# Side-chain preferences in a minibinder against a WbuC-family cupin

The target was a bacterial cupin-fold metalloprotein of the WbuC family: MPQNPVQIHSDLLDQVVKEARASERRRMNFNFHQLEDPANRMLNAIEPESYIRPHRHLEPPRDEAFFVLRGKGVVVLFKDDGSVEHVCRLDLETEHFGTDIPAGWYHTIVSLQSGSVFYEVKAGPYEPAKAKEFASWAPGDNTPEAAVYLDQLKKIISEFD

The starting design was a minibinder of 86 residues: SEDEARLLSLAAQGEALVAKRDALGEEPEELDEQRGSLVLQAEQIVRDAENESSATGGAEEAWDLFVKYKKILTKMQDDAGDSYDV

Predicted starting complex, target first:
């Protein structure tokens, strides 16, 4: 028997945002997929101070996409040396609905508004031992450098274009 | 519950592997594989609770259980320096 569909509506988004705001990392994901599924599909509630270390997926290469459901943010794509190559805005007010990210890019997502929620799809299956390659030029999580870097990145984003 | 006790046990085992990695100053392939296996098992427990939360339309009890388990998994990931969830 196939699994039942799940409605994505405001009550679910409110719940995930509430938990994101209460968490130390200031974000929370909600997965629709089973870990063995060929497509990972999830919600990401991300607060503006949440730092997601730039990373890429190469083993295996994994395409992914982000769509904004609430609020606004930016997917940032980096060259291998850490310089910003693309700033892909996600903002319902300007009708920038989603970003399709081919495998190979170092990338991150930055929330620009409290209460923002994004829908993410990524090639699966989930493999934690091989899941991500973190960018060596970006600070690690839970370091004082991370907050400084995130602020610098937001400035770059605001000046891009 | 039995799932909660197992999740806490996986987290404790993960903590021990992180301490071993930190003492070595590197993560040998064997330790990385062991840690990955613990994370996968913990994520499955959390995913099952998450799925039950979805099936009940976000009923408060199912959601509270999922959040409780998610917090344990998140701490396990944070202790490892592995905060990738996006």
């Amino acid at each position: 028997m196939p699994q039942n569909p799940v409605q994505i509506h405001s009550d679910l988004l409110d719940q995930v945002v509430k938990e994101a705001r209460a968490s130390e990392r200031r974000r929370m994901n909600f997965n629709f997929h089973q870990l063995e599924d060929p497509a990972n599909r999830m919600l990401n509630a991300i607060e503006p101070e949440s730092y997601i270390r730039p990373h890429r997926h190469l083993e295996p290469p994994r395409d992914e996409a982000f769509f904004v459901l609430r609020g606004k943010g930016v997917v940032v794509l980096f060259k291998d040396d850490g310089s910003v190559e693309h700033v892909c805005r996600l903002d319902l007010e300007t009708e920038h609905f989603g970003t399709d990210i081919p495998a190979g890019w170092y990338h991150t997502i930055v929330s620009l508004q409290s209460g923002s929620v994004f829908y993410e799809v990524k090639a699966g299956p989930y493999e934690p031992a091989k899941a991500k390659e973190f960018a060596s030029w970006a600070p690690g999580d839970n370091t004082p450098e991370a907050a400084v870097y995130l602020d610098q990145l937001k400035k770059i984003i605001s000046e891009f274009d | 519950s039995e799932d909660e006790a197992r999740l806490l046990s996986l987290a404790a085992q993960g903590e021990a592997l992180v301490a071993k990695r930190d003492a070595l100053g590197e993560e040998p392939e064997e330790l990385d594989e062991q840690r990955g296996s613990l994370v996968l098992q913990a994520e499955q427990i959390v995913r099952d609770a998450e799925n039950e939360s979805s099936a009940t339309g976000g009923a408060e009890e199912a959601w509270d259980l999922f959040v409780k388990y998610k917090k344990i998994l998140t701490k396990m990931q944070d202790d490892a320096g592995d905060s990738y969830d996006v």

The site centred on a target strand running from Arg27 to Asn31, flanked by a helix carrying Gln15 and Glu19 and by loops carrying Arg25, His33, Leu35, Tyr126 and Pro128. Helices 2 and 3 of the binder lay across this surface, and its C-terminal tail reached toward target Ile52 and Lys122. All structures were predicted, and every binding outcome was inferred from them rather than measured. Each round was compared with the reference, the best design up to that point.

## Round 1: Lys70→Thr

Lys70→Thr, in binder helix 3, gave a far lower predicted affinity. The lysine had rested against target Met28 and hydrogen-bonded to Asn29, whereas the variant could not be placed reliably. Threonine was probably too short to reach the strand, and the edit was dropped.

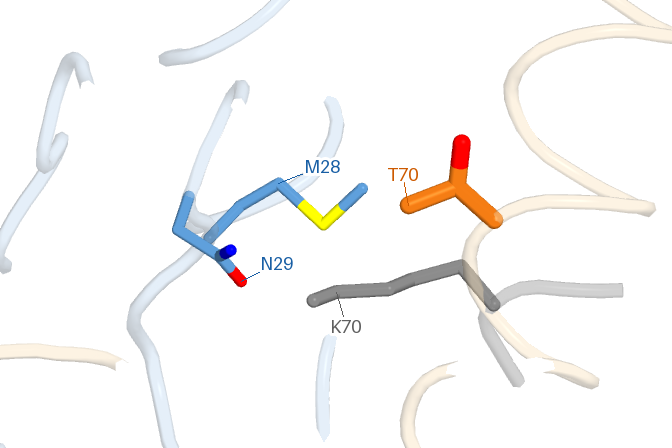
Lys70→Thr beside target Met28 and Asn29, with the old side chain in gray, the new one in orange and target residues in blue. Here and below, any dashes link polar atoms that lie close in one sampled model; the text goes by what most predictions agree on, which may be fewer bonds.

## Round 2: Arg47→Gln/Glu50→Leu

With Arg47→Gln/Glu50→Leu in helix 2, the modelled interaction became much weaker. Binder Arg47 had hydrogen-bonded to the target backbone at Phe32 and His33, and Glu50 to that of Asn31. No convincing complex emerged. Leucine may have suited these polar groups poorly, although this round alone could not separate the edits.

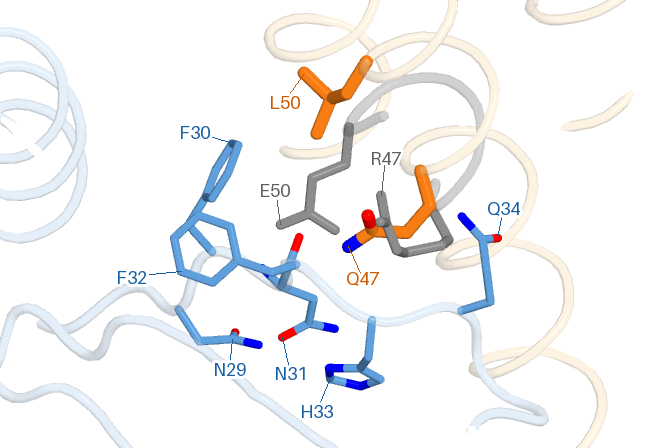
Arg47→Gln/Glu50→Leu, laid onto the earlier pose, along target Asn29 to Gln34.

## Round 3: Gln44→Arg/Gln77→Met/Asp78→Glu

Predicted affinity was lower after Gln44→Arg/Gln77→Met/Asp78→Glu. In helix 2, Arg44 found no stable partner where glutamine had only grazed the target. In helix 3, Met77 exchanged a hydrogen bond to target Arg25 for packing against Tyr126, while Glu78 preserved the Arg25 salt bridge. The binder also shifted, and its Glu43 lost hold of target Tyr126, so the cost may have come from the rearrangement as a whole.

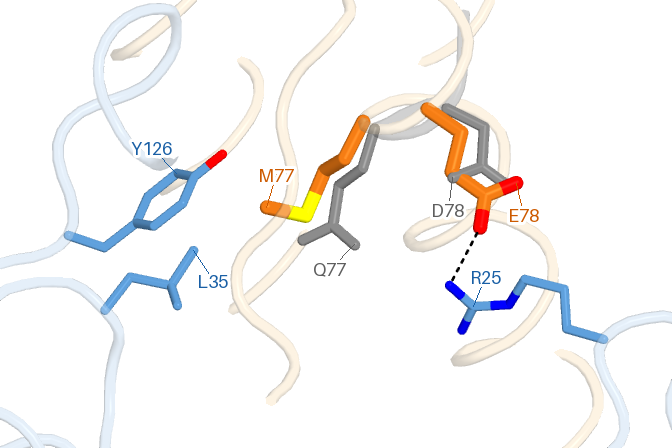
Gln77→Met/Asp78→Glu near target Arg25, Leu35 and Tyr126, with the old binder laid onto the new pose.

## Round 4: Leu40→Glu/Gln77→Ser

Leu40→Glu/Gln77→Ser made the modelled interaction far weaker, leaving no trustworthy pose. Leu40 in helix 2 had lain against target Leu35 and Pro128, a nonpolar patch likely to disfavor a carboxylate. Serine may also have fallen short of target Arg25, which Gln77 had reached. The starting design remained the reference.

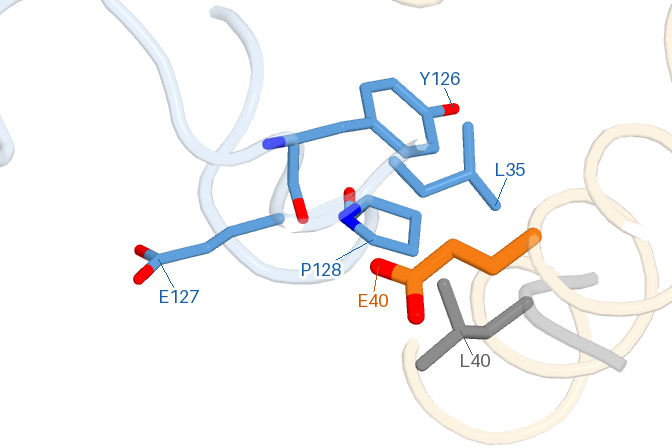
Leu40→Glu, laid onto the earlier pose, near target Leu35, Tyr126 and Pro128.

## Round 5: Arg47→Gln

Arg47→Gln alone gave a higher predicted affinity and became the reference. Glutamine kept the hydrogen bond to the target's His33 backbone, gave up the one to Phe32 and added one to Asn31. A shorter, neutral side chain may have fitted this polar edge more easily. The result also implicated Glu50→Leu in the decline of round 2.

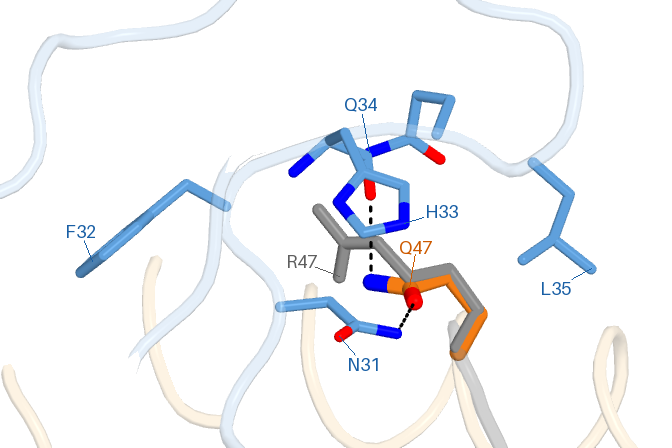
Arg47→Gln beside target Asn31 to Leu35.

## Round 6: Gln47→Ser/Glu50→Asn

Gln47→Ser/Glu50→Asn left predicted affinity about the same and was not carried forward. Ser47 lost the glutamine's hydrogen bonds and touched target Leu35 instead. Asn50 reproduced the glutamate's packing against target Phe30 and Asn31 and its backbone hydrogen bond, suggesting that position 50 did not need a charge.

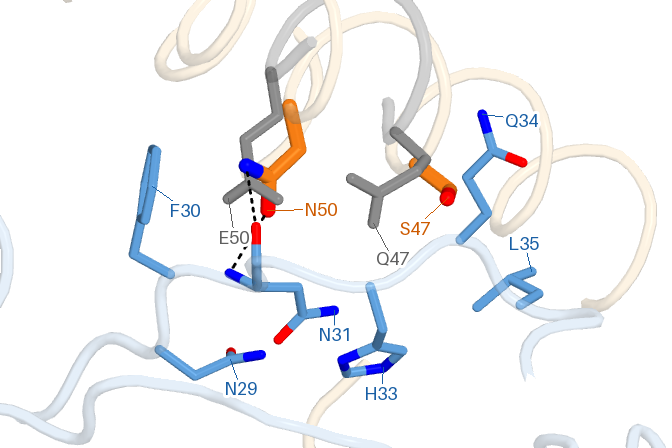
Gln47→Ser/Glu50→Asn near target Phe30, Asn31, His33 and Leu35.

## Round 7: Ser83→Thr

The modelled interaction was essentially unchanged by Ser83→Thr in the tail, and the reference stood. Threonine retained the hydrogen bond to target Asp141 and met Phe134, but lacked the serine's bonds to Arg27 and Lys132. The added packing may have balanced those losses.

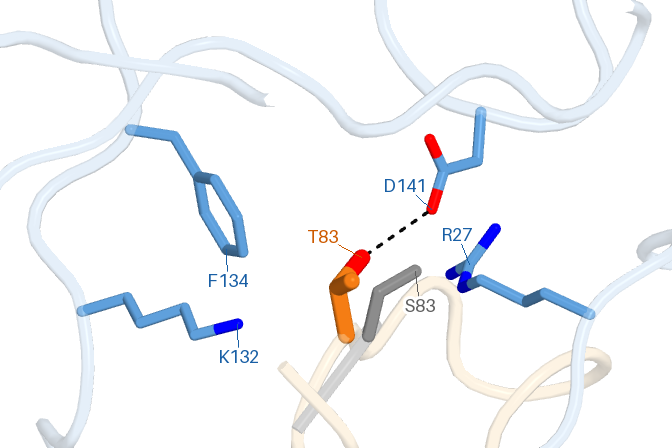
Ser83→Thr among target Arg27, Lys132, Phe134 and Asp141.

## Round 8: Trp63→Val

Predicted affinity was much lower with Trp63→Val in helix 3. The indole had spanned target Gln15, Met28 and Phe30, bridging helix and strand, and without it the binder had no well-defined placement. Valine is also hydrophobic but presumably covered too little of this surface.

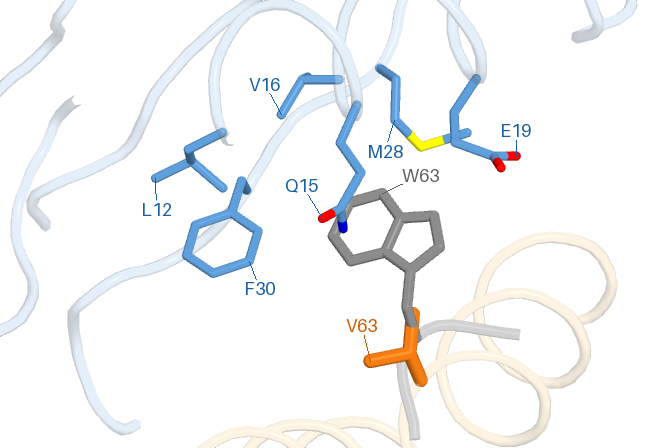
Trp63→Val facing target Leu12, Gln15, Met28 and Phe30.

## Round 9: Val67→Asn/Val86→Arg

Val67→Asn/Val86→Arg produced a far weaker modelled interaction, with no dependable pose. Val67 in helix 3 had touched target Glu19, and the terminal Val86 had nestled against the target's Ile52 and Phe66. A long, charged arginine seemed ill suited to those nonpolar neighbors, and asparagine tends to destabilize helices, so either edit could have been responsible.

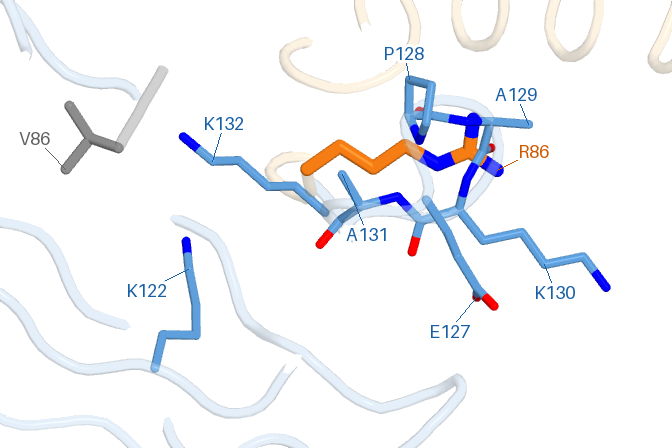
Val86→Arg, laid onto the earlier pose, near target Lys122 and Glu127 to Lys132.

## Round 10: Gly58→Tyr/Asp85→Leu

After Gly58→Tyr/Asp85→Leu, predicted affinity held level, and neither edit was kept. Tyr58, in the loop before helix 3, reached target Leu12 and Phe30, where glycine had only brushed Gln15. Leu85 traded salt bridges with target Arg25 and Arg27 for contact with Asn44 and Ile52. New packing possibly offset the lost electrostatic attraction.

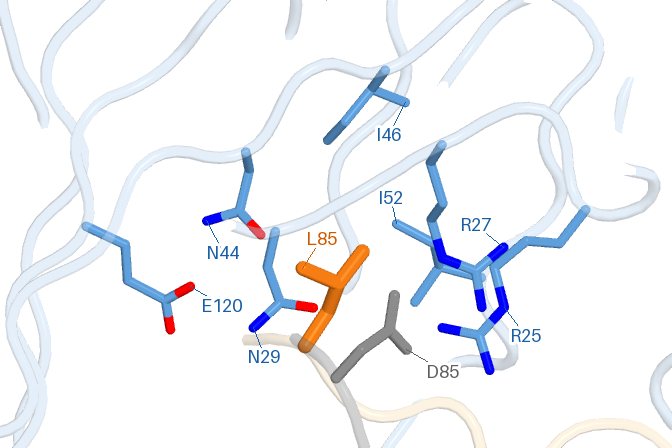
Asp85→Leu among target Arg25, Arg27, Asn44 and Ile52.

## Round 11: Phe66→Ile

The modelled interaction grew much weaker with Phe66→Ile in binder helix 3. The ring had lain against target Met28 and Phe30, sharing that patch with binder Trp63, and the variant had no credible placement. A smaller, branched side chain apparently could not replace the flat aromatic face.

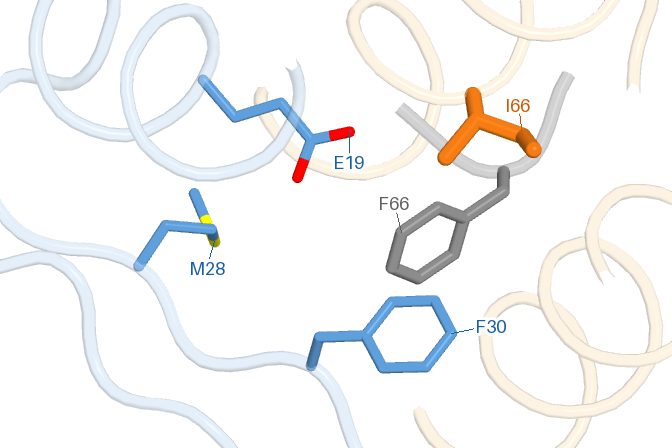
Binder Phe66→Ile beside target Glu19, Met28 and Phe30.

## Round 12: Asp32→Arg/Ser54→Lys/Asp82→Met

Asp32→Arg/Ser54→Lys/Asp82→Met made the modelled interaction stronger, and all three edits entered the reference. These positions had previously made little or no contact. In helix 2, Arg32 now hydrogen-bonded to the backbone of target Ala129, while Lys54 lay along target Val6 and Phe30 and bonded to the Asn31 backbone. In the tail, Met82 covered target Pro128 and Ala129, and its backbone bonded to Tyr126. Longer side chains plausibly extended the interface, though no single edit could be credited.

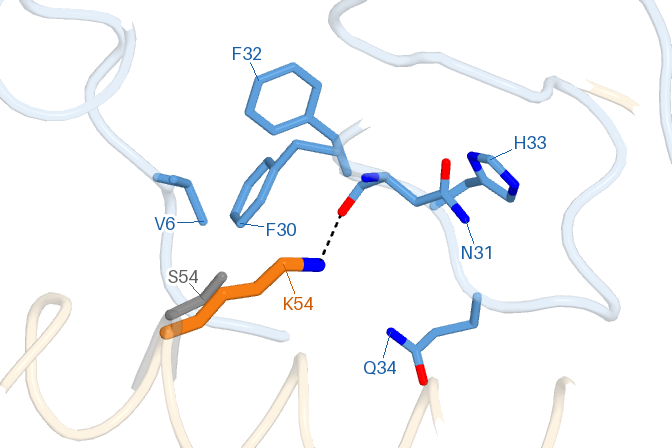
Ser54→Lys near target Val6, Phe30 and Asn31.

## Round 13: Gly58→Thr/Ser83→Gln

Gly58→Thr/Ser83→Gln made no appreciable difference to predicted affinity and was set aside. Thr58 added a side-chain hydrogen bond to target Gln15, and Gln83 bonded to target Asp141 in place of Lys132. As in earlier rounds, these loop positions seemed able to change partners with little consequence.

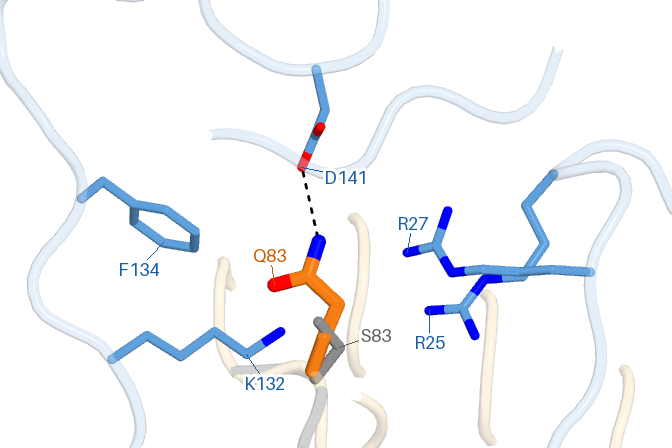
Ser83→Gln near target Arg27, Lys132 and Asp141.

## Round 14: Arg32→Leu/Tyr84→Ile/Asp85→Trp

A lower predicted affinity followed Arg32→Leu/Tyr84→Ile/Asp85→Trp, so the reference was retained. Leu32 lost the hydrogen bond to target Ala129. Tyr84 had packed among target Asn40, Met42, Lys122 and Tyr126, with hydrogen bonds to Asn40, Lys122 and Ala123, whereas Ile84 touched Ile52. Trp85 took over the tyrosine's packing partners but forfeited the salt bridges to target Arg25 and Arg27. The combined loss of polar contacts may have outweighed that packing.

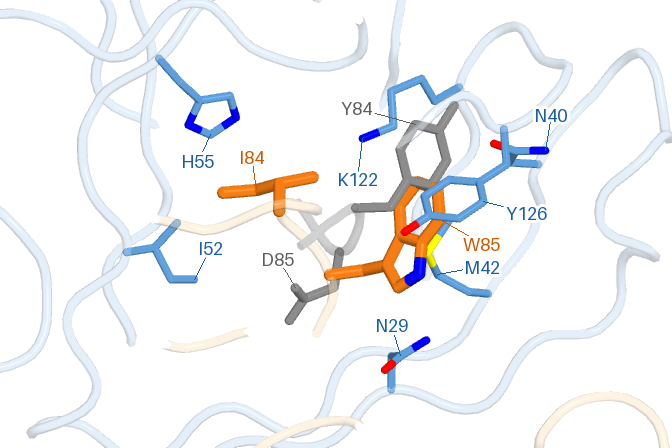
Tyr84→Ile/Asp85→Trp among target Asn40, Met42, Ile52, Lys122 and Tyr126.

## Round 15: Glu50→Asp/Tyr84→Gln

Predicted affinity was higher with Glu50→Asp/Tyr84→Gln, and both edits were adopted. Asp50 largely withdrew from target Phe30 and Asn31, perhaps at little cost because binder Lys54 now engaged both. Gln84 hydrogen-bonded to target His33 and kept contact with Lys122 and Tyr126. Elsewhere, binder Lys70 gained a bond to the target's Asn29 backbone, and the Val86 backbone gained one to target His107. The tail may have seated better, but the contacts did not clearly explain the gain or assign it to either edit.

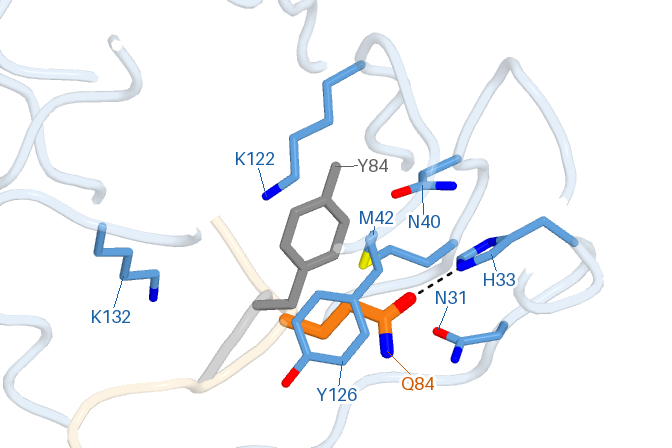
Tyr84→Gln near target His33, Asn40, Lys122 and Tyr126.

## The combined design: Asp32→Arg/Arg47→Gln/Glu50→Asp/Ser54→Lys/Asp82→Met/Tyr84→Gln

The best design carried the edits of rounds 5, 12 and 15: SEDEARLLSLAAQGEALVAKRDALGEEPEELREQRGSLVLQAEQIVQDADNESKATGGAEEAWDLFVKYKKILTKMQDDAGMSQDV

Its predicted affinity was far higher than that of the starting design, and its interface was modelled with confidence.

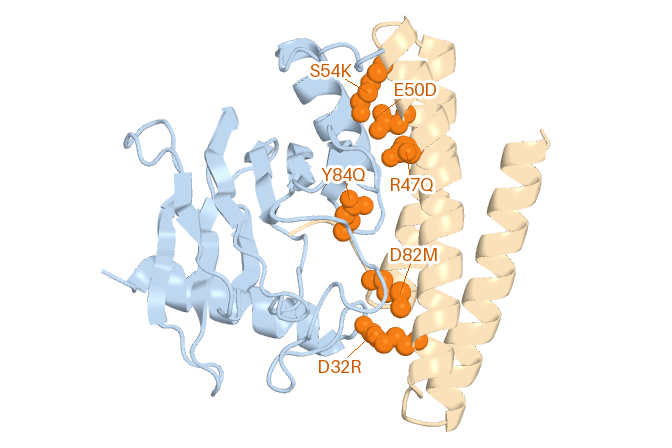
The whole final complex, with the target in pale blue, the binder in pale orange and side chains that differ from the start as orange spheres.

## What the target asked of a binder

The predictions most clearly favored aromatic side chains at binder positions 63 and 66, covering target Met28 and Phe30, and a long hydrogen-bond donor at 70, reaching target Asn29. A smaller, branched replacement at any one of these sharply lowered predicted affinity. Less direct evidence, from paired edits, supported nonpolar residues at binder positions 40, 67 and 86. In the final model, Val86 sat against target Ile52, His55, Phe66 and Ile109.

Around this core, the models preferred glutamine to arginine at binder position 47 and a polar residue to leucine at 50. As groups, they favored Arg32, Lys54 and Met82, which reached otherwise little-used contacts, and Asp50 with Gln84. The best design also kept acidic residues at 78 and 85 opposite target Arg25, although Asp85 proved replaceable in one pairing. Binder positions 58 and 83 were permissive. Besides shrinking the helix 3 anchors, the predictions disfavored combinations that put a charge at 40 or 86, or that made 32, 84 and 85 hydrophobic together.